Substitutions in a nanobody against a bacterial HEPN domain-containing protein

The target is a bacterial HEPN domain-containing protein: MDLNDLQNKGFIKPFKASTSQIRDRLNLAKRDIKTAKRLLGSDTDWAFSIAYNAVLQAARALMFAKGYRPATGEGQHIAAVRFAEVILGKELGDEIYIFDKMRSKRHRIIYDVSGSVSSQETKSAFEFAVRFVEIVEKNLSAE

The starting nanobody, numbered sequentially rather than by an antibody scheme, is: DVQLQASGGGSVQAGGSLRLSCVASQNTSDFSYVGWYRQVPGSQRERVALIYNRYIPYAGSVEGRFTISRDNAKNSIYLQMNNLKPEDSAVYYCRAFNLRVYWGQGTQVTVSS

A model of the two together, with the target as the first chain:
């Protein structure tokens, strides 16, 4: 699967982002990491949700930098996962898998409700968010 | 700095079994995720198995034959490989993550038909 396939399937569409729009998305991701870190010991569901948002914002920065945005609709978070998979490659398969599991977990928190996120899950999500933002930063700096 | 020491590779006939071990220099409960990868010369490393929270995904080609496990008391990560096939021949690497990614040095598995 390549970017043309993703566009033809309606996951992404062309978008000309400014340098500041790309930087703003990364800055939001970094702020969310700091906030999630502060919440690790006090509100695990909130810290998880914020760590996930950091991952999502970094993935959106990656889309903007490559000239795309999510297409309109319900699949915007799935589009971010699929896009990251295409750009970051098979060597980062665990990272893509974890991104997708975090997406599914956050959806369950919002819509199905009953399970809280454990301290261990939240710590794992936070540490992953730090790594994912770093992966995106390195990818964009290689340009 | 974390060190991962992989071992347990070797030569085996198709249909045989091997158990890979990976000993960490720190408590394995500290890792957010752990896994095994494999690499054939000239190709990229590919995932074999991962432990991430309650999720334990396997590559489709090994599902039902391989089992990843973690023993935190021994600071070890294992890969039990049953019903081995020639296609499973590769260098196997353990991998762990705690804000940084750590790789073991690899252990060769060779499966003869």
């Amino acid at each position: 699967m390549d970017l043309n396939d993703l566009q033809n399937k309606g996951f992404i569409k062309p978008f000309k982002a400014s340098t500041s729009q790309i930087r703003d998305r990364l800055n939001l991701a970094k702020r969310d990491i700091k906030t999630a870190k502060r919440l690790l010991g006090s509100d695990t569901d909130w810290a998880f949700s914020i760590a996930y948002n950091a991952v999502l914002q970094a993935a959106r920065a990656l889309m903007f930098a490559k000239g795309y945005r999510p297409a309109t609709g319900e699949g915007q978070h799935i589009a971010a996962v699929r896009f990251a998979e295409v750009i970051l490659g098979k060597e980062l398969g665990d990272e893509i898998y974890i991104f997708d599991k975090m997406r599914s977990k956050r959806h369950r928190i919002i819509y199905d409700v009953s399970g809280s996120v454990s301290s261990q899950e939240t710590k794992s999500a936070f540490e992953f968010a730090v790594r994912f933002v770093e992966i995106v930063e390195k990818n964009l700096s290689a340009e | 700095d974390v060190q991962l020491q992989a071992s347990g590779g070797g030569s085996v006939q198709a249909g045989g079994s091997l158990r890979l071990s990976c000993v960490a220099s720190q408590n394995t409960s500290d890792f957010s995720y752990v896994g095994w990868y494999r690499q054939v010369p000239g190709s990229q490393r590919e995932r074999v198995a991962l432990i991430y929270n309650r999720y334990i995904p396997y590559a489709g080609s090994v599902e039902g034959r391989f089992t990843i496990s973690r023993d935190n008391a021994k600071n070890s990560i294992y890969l039990q490989m049953n019903n081995l096939k020639p296609e499973d021949s590769a260098v196997y690497y353990c991998r762990a993550f705690n804000l940084r990614v750590y790789w073991g040095q690899g252990t060769q598995v060779t499966v003869s038909s």

All structures and binding outcomes here are computed, and none has been measured.

Step 1 is Y52L in the binder's CDR2, where Tyr52 rests against the target's Ile98. The variant's predicted binding falls far short of the starting design's. The model cannot place it reliably on the target, so there are no new contacts to read. Leucine is hydrophobic too, which suggests that the ring's size or flatness matters. The starting sequence remains the working design.

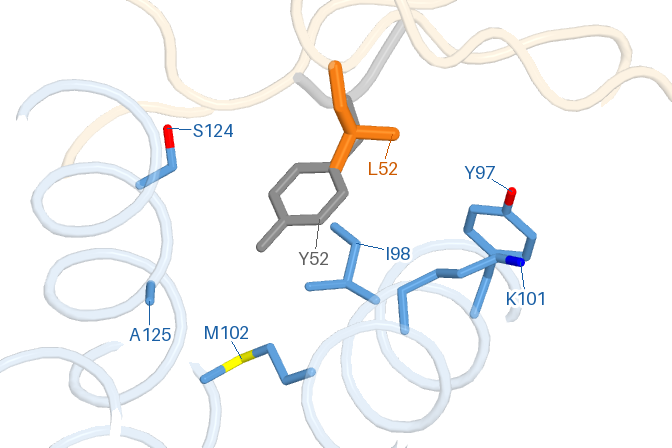
Y52L overlaid on the earlier pose, with the old side chain gray, the new one orange and target residues, including Ile98 and Met102, blue. These views use one predicted model apiece and draw its polar contacts as dashes; some don't hold up in repeat predictions, and the text doesn't count them.

Step 2, P57F, replaces a CDR2 proline that touches the target's Tyr97. Under P57F, predicted affinity drops steeply, and the proline stays. No dependable complex emerges. A phenyl ring could in principle stack with tyrosine, but perhaps it gains too little here to repay the loss of proline's rigidity.

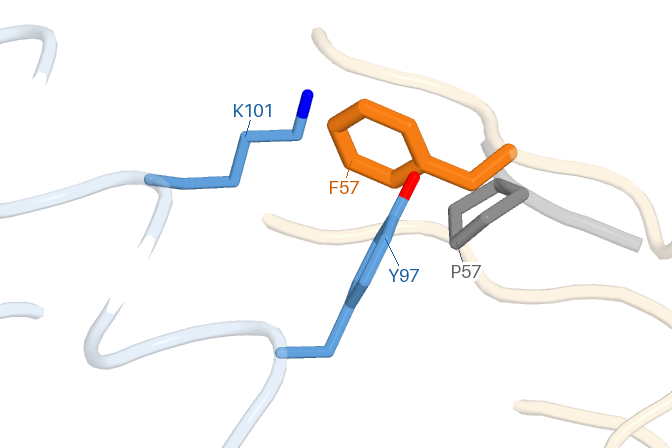
P57F beside the target's Tyr97 and Lys101.

Step 3 is Y33K in CDR1. Tyr33 hydrogen-bonds to the target's Glu95 and Arg131 and lies against its Ile98. With Y33K in place, the binder is predicted to badly underperform the working design, and its placement becomes uncertain. Lysine might suit the glutamate, but it probably cannot replace the ring's packing, and it would bring positive charge near the arginine.

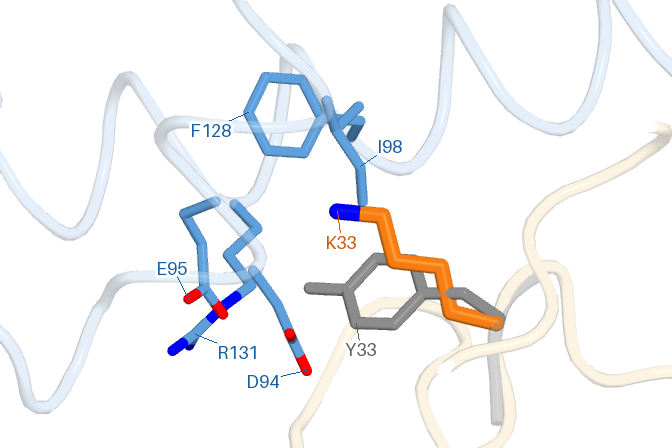
Y33K overlaid on the earlier pose, near the target's Glu95, Ile98 and Arg131.

Step 4, Y52G, removes the binder side chain that meets the target's Ile98. The substitution is expected to make the nanobody bind much worse. The model settles on no clear arrangement, plausibly because glycine leaves a gap and loosens the loop.

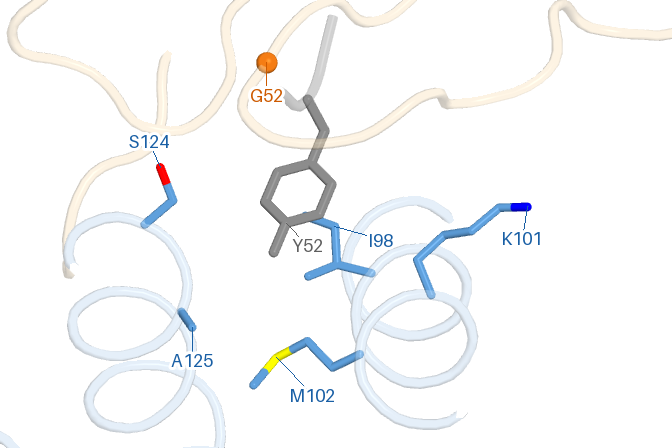
Y52G overlaid on the earlier pose, near the target's Ile98, Lys101 and Met102.

Step 5 is F97G in CDR3, where Phe97 lies against the target's Glu127, Phe128 and Arg131. The variant's predicted binding roughly parallels that of the working design, which is left unchanged. Gly97 makes no lasting contact. Elsewhere, binder Tyr52 gains contact with target Lys101, and binder Gln44 leaves target Glu91. Despite its contacts, the phenyl ring seems to add little overall.

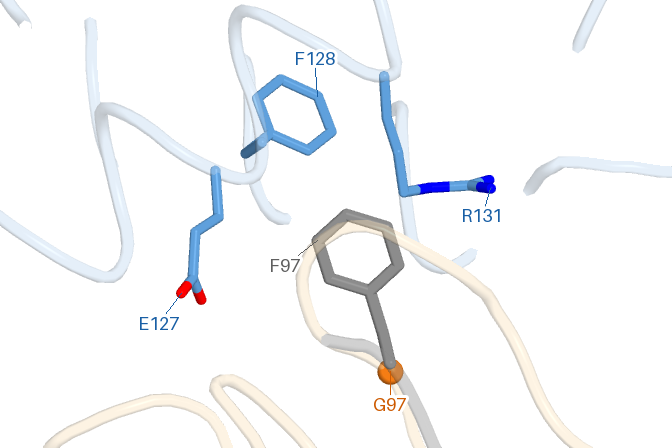
F97G with the target's Glu127, Phe128 and Arg131.

Step 6, Y52V, puts a short, branched side chain in place of the ring next to the target's Ile98. Computed affinity moves sharply downward, and no reliable binding geometry is found. Valine, like leucine and glycine, probably lacks the reach and broad face of an aromatic ring.

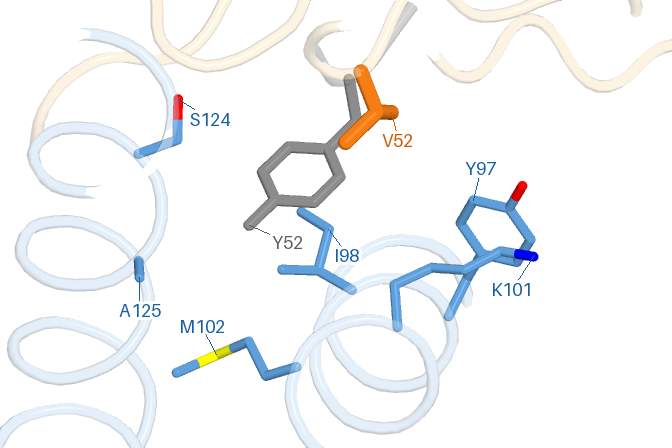
Y52V among target residues including Ile98, Met102 and Ala125.

Step 7 is R100Y, at a CDR3 arginine with no persistent target contact. With R100Y in place, the binder trails the working design by a wide margin in the prediction, and its position on the target is unresolved. The contacts do not explain this, though an effect on loop shape or overall charge is possible.

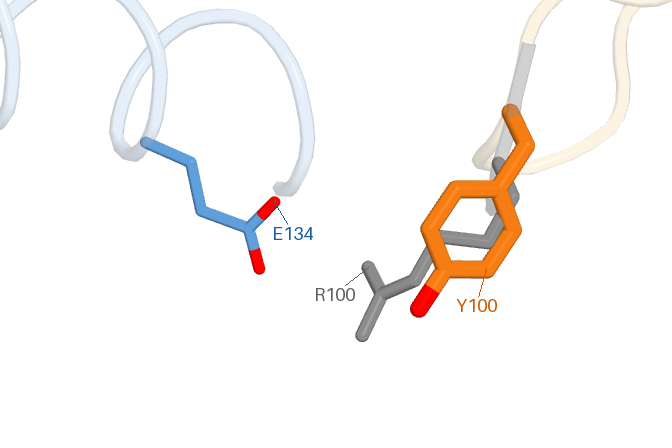
R100Y with the target's Glu134.

Step 8, L50K, changes a CDR2 leucine that sits against the target's Asp94 and Tyr97. It makes the modelled binding much weaker, leaving no trustworthy complex to inspect. A nearby aspartate does not guarantee that lysine will fit, and the cost of partly burying a charge may outweigh any salt bridge.

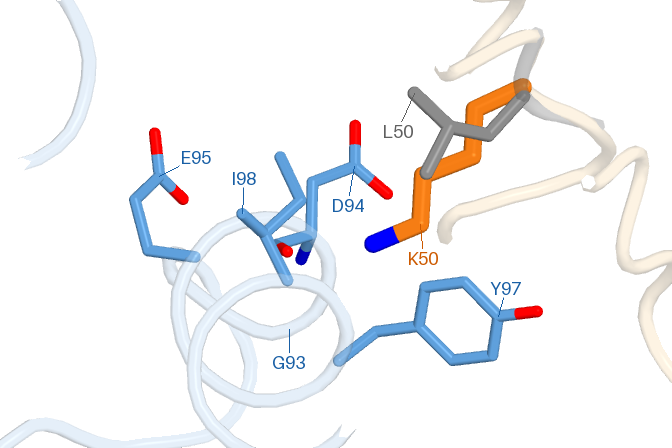
L50K overlaid on the earlier pose, near the target's Asp94, Tyr97 and Ile98.

Step 9 is Y52W, again at the tyrosine touching the target's Ile98. The variant's predicted binding outperforms the working design's. Trp52 keeps Ile98 and also reaches the target's Met102, Ser124 and Ala125. The larger ring likely fills this mostly nonpolar patch between helices more completely. That apparently outweighs the loss of binder Tyr33's hydrogen bond to target Arg131, and of contacts from binder Gln44 and Leu50 to target Glu91 and Tyr97, respectively. Y52W is carried forward.

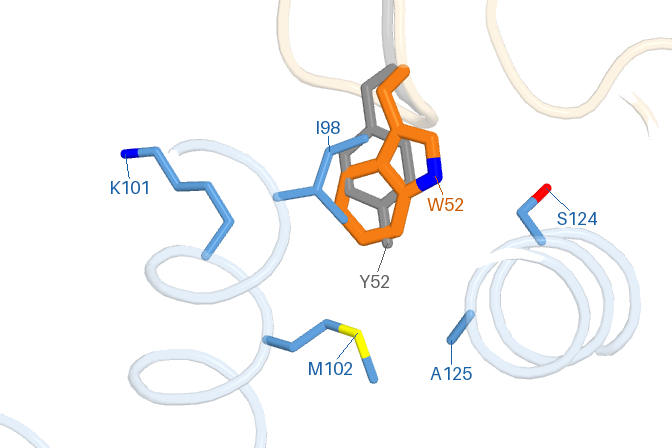
Y52W with the target's Ile98, Met102, Ser124 and Ala125.

Step 10 is S32P in CDR1. Ser32 touches the target's Ser124 and hydrogen-bonds to its Glu127. Under S32P, expected affinity falls a long way, so serine stays. Pro32 still meets Ser124 but cannot donate the hydrogen bond, and binder Phe97 also loses Glu127. Binder Trp52 trades its packing with target Ser124 and Ala125 for a Ser124 hydrogen bond and contact with Lys101. The missing hydroxyl and constrained backbone may both contribute.

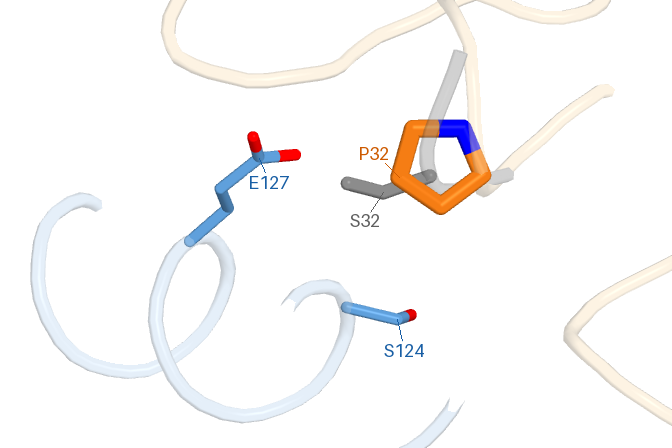
S32P beside the target's Ser124 and Glu127.

Step 11, P57W, returns to the proline against the target's Tyr97. With P57W in place, the binder is predicted to outperform the working design. Trp57 meets the same tyrosine, and binder Leu50 regains contact with it. Binder Tyr33 shifts from target Glu95 and Ile98 to Asp94, while binder Ser32 loses its bond to target Glu127. Given phenylalanine's result in the earlier background, aromaticity alone seems insufficient, and the broader indole may cover Tyr97 better. P57W joins the working design.

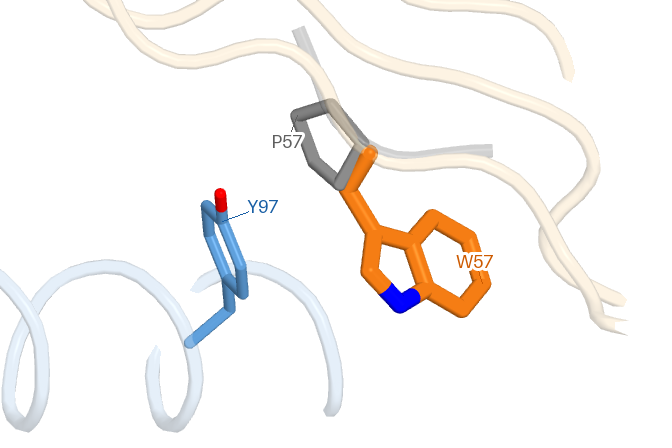
P57W beside the target's Tyr97.

Step 12 is R95Q in CDR3. Arg95 forms salt bridges with the target's Asp94 and Glu95, while lying close to its like-charged Arg131. The substitution is predicted to make the nanobody bind far worse, and it is dropped. The model finds no convincing placement. Neutral glutamine would relieve repulsion from Arg131, but pairing with the acids appears to be worth much more.

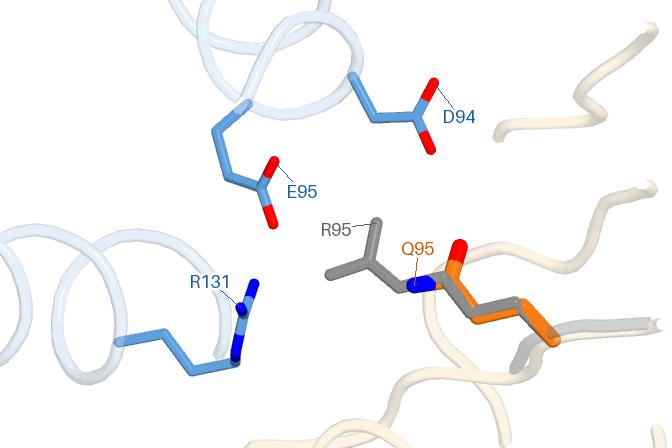
R95Q overlaid on the earlier pose, with the target's Asp94, Glu95 and Arg131.

Step 13 is F97V, at a phenylalanine that now touches the target's Ile98 and Arg131. The variant's computed binding surpasses the working design's. Val97 keeps the Arg131 contact. Binder Tyr33 moves from target Asp94 back to Glu95, and binder Ser32 gains a backbone hydrogen bond to target Ser124, although binder Trp52 loses some contact there. A compact side chain may give its neighbors room while keeping a contact that glycine cannot make. F97V is carried forward.

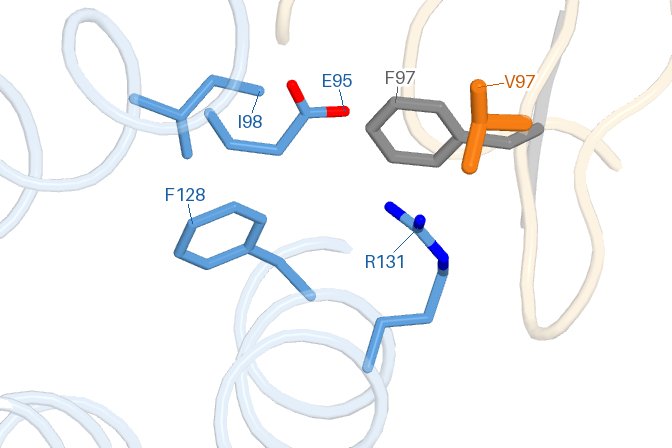
F97V with the target's Glu95, Ile98, Phe128 and Arg131.

Step 14, V101Y, changes a CDR3 valine that only grazes the target's Arg131. Under V101Y, predicted affinity declines sharply, and valine is retained. Tyr101 hydrogen-bonds to target Glu95 and leans on Arg131, which also gains a bond from binder Asn98's backbone. However, binder Tyr33 loses its Arg131 bond and its packing with target Glu95 and Phe128, touching Asp94 instead. The new ring may be displacing more valuable interactions than it adds.

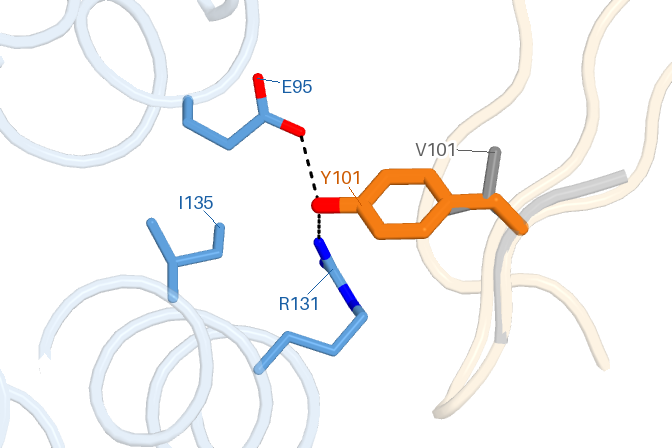
V101Y with the target's Glu95, Arg131 and Ile135.

Step 15, W57P, restores proline where tryptophan lies against the target's Tyr97. With W57P in place, the binder falls far behind the working design in the model, so tryptophan stays. Pro57 still touches Tyr97, but in the binder's framework Tyr37 loses its packing against target Asp94, and Arg47 its bond to the backbone of target Gly93. The indole may help seat this whole edge of the interface.

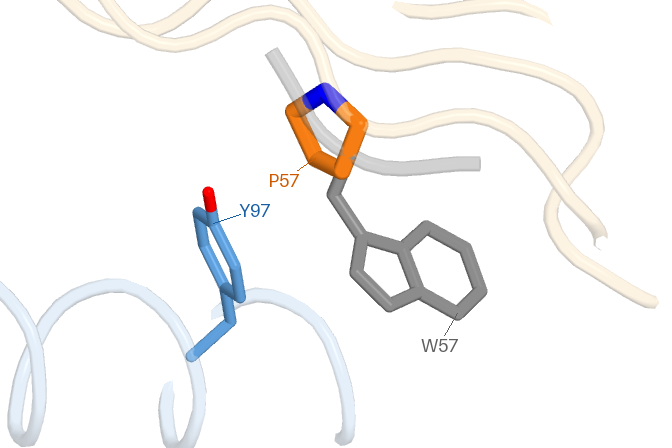
W57P beside the target's Tyr97.

Step 16 is N53G in CDR2. Asn53 rests on the target's Glu121 and hydrogen-bonds to that residue's backbone and to target Ser124. The substitution makes little difference to predicted binding and is not adopted. Gly53 has no stable contact, binder Ser32 loses its backbone bond to Ser124, and binder Trp52 leaves target Ala125. The lost hydrogen bonds may be worth little more than bonds to water.

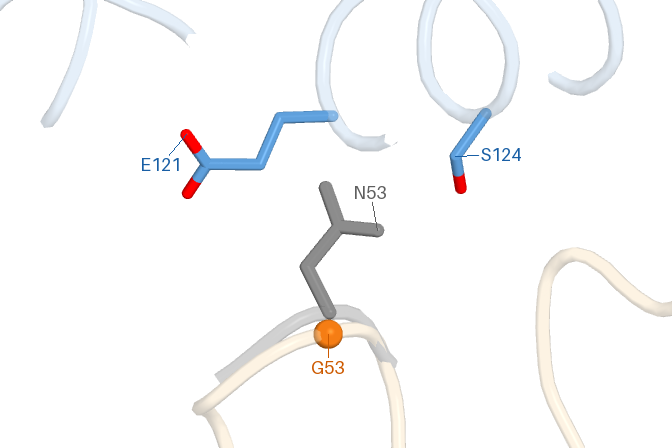
N53G with the target's Glu121 and Ser124.

Step 17, Y55I, replaces a CDR2 tyrosine lying against the target's Tyr97 and Lys101. The variant's predicted binding underperforms the working design's, and tyrosine stays. Ile55 touches the same residues, but binder Asn53 loses its bond to the backbone of target Glu121. A flat ring probably fits this surface better than a branched chain.

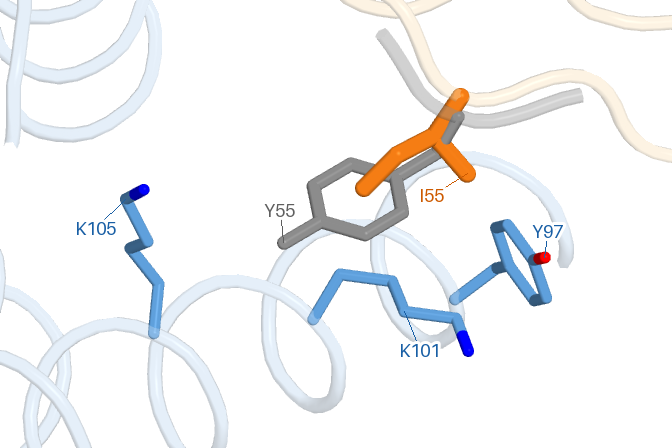
Y55I with the target's Tyr97, Lys101 and Lys105.

The best design overall carries Y52W, P57W and F97V, and is predicted to bind far better than the start, with a confidently modelled interface: DVQLQASGGGSVQAGGSLRLSCVASQNTSDFSYVGWYRQVPGSQRERVALIWNRYIWYAGSVEGRFTISRDNAKNSIYLQMNNLKPEDSAVYYCRAVNLRVYWGQGTQVTVSS

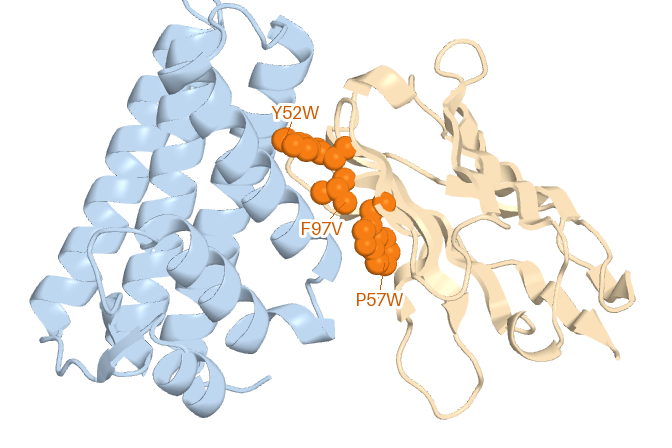
The whole final complex, with the target pale blue, the binder pale orange and the side chains that differ from the start as orange spheres.

Against this target, the predictions favor broad aromatic side chains in CDR2: Trp52 against the target's Ile98, Lys101, Met102 and Ala125, and Trp57 and Tyr55 around its Tyr97. They also favor a positive Arg95 on the binder facing the target's Asp94 and Glu95, with Tyr33 linking target Glu95 and Arg131. Nonpolar Leu50 and small, polar Ser32 complete the binder's surface, along with framework Tyr37 and Arg47, which meet target Asp94 but are untested. In the binder, compact valine does best among the residues tried at position 97, and position 53 tolerates glycine.

The predictions disfavor small or aliphatic residues at binder position 52, phenylalanine or proline at 57, isoleucine at 55, lysine at 33 or 50, proline at 32 and neutral glutamine at 95. They also disfavor tyrosine at 100 or 101, even though the original residues there make little or no contact with the target.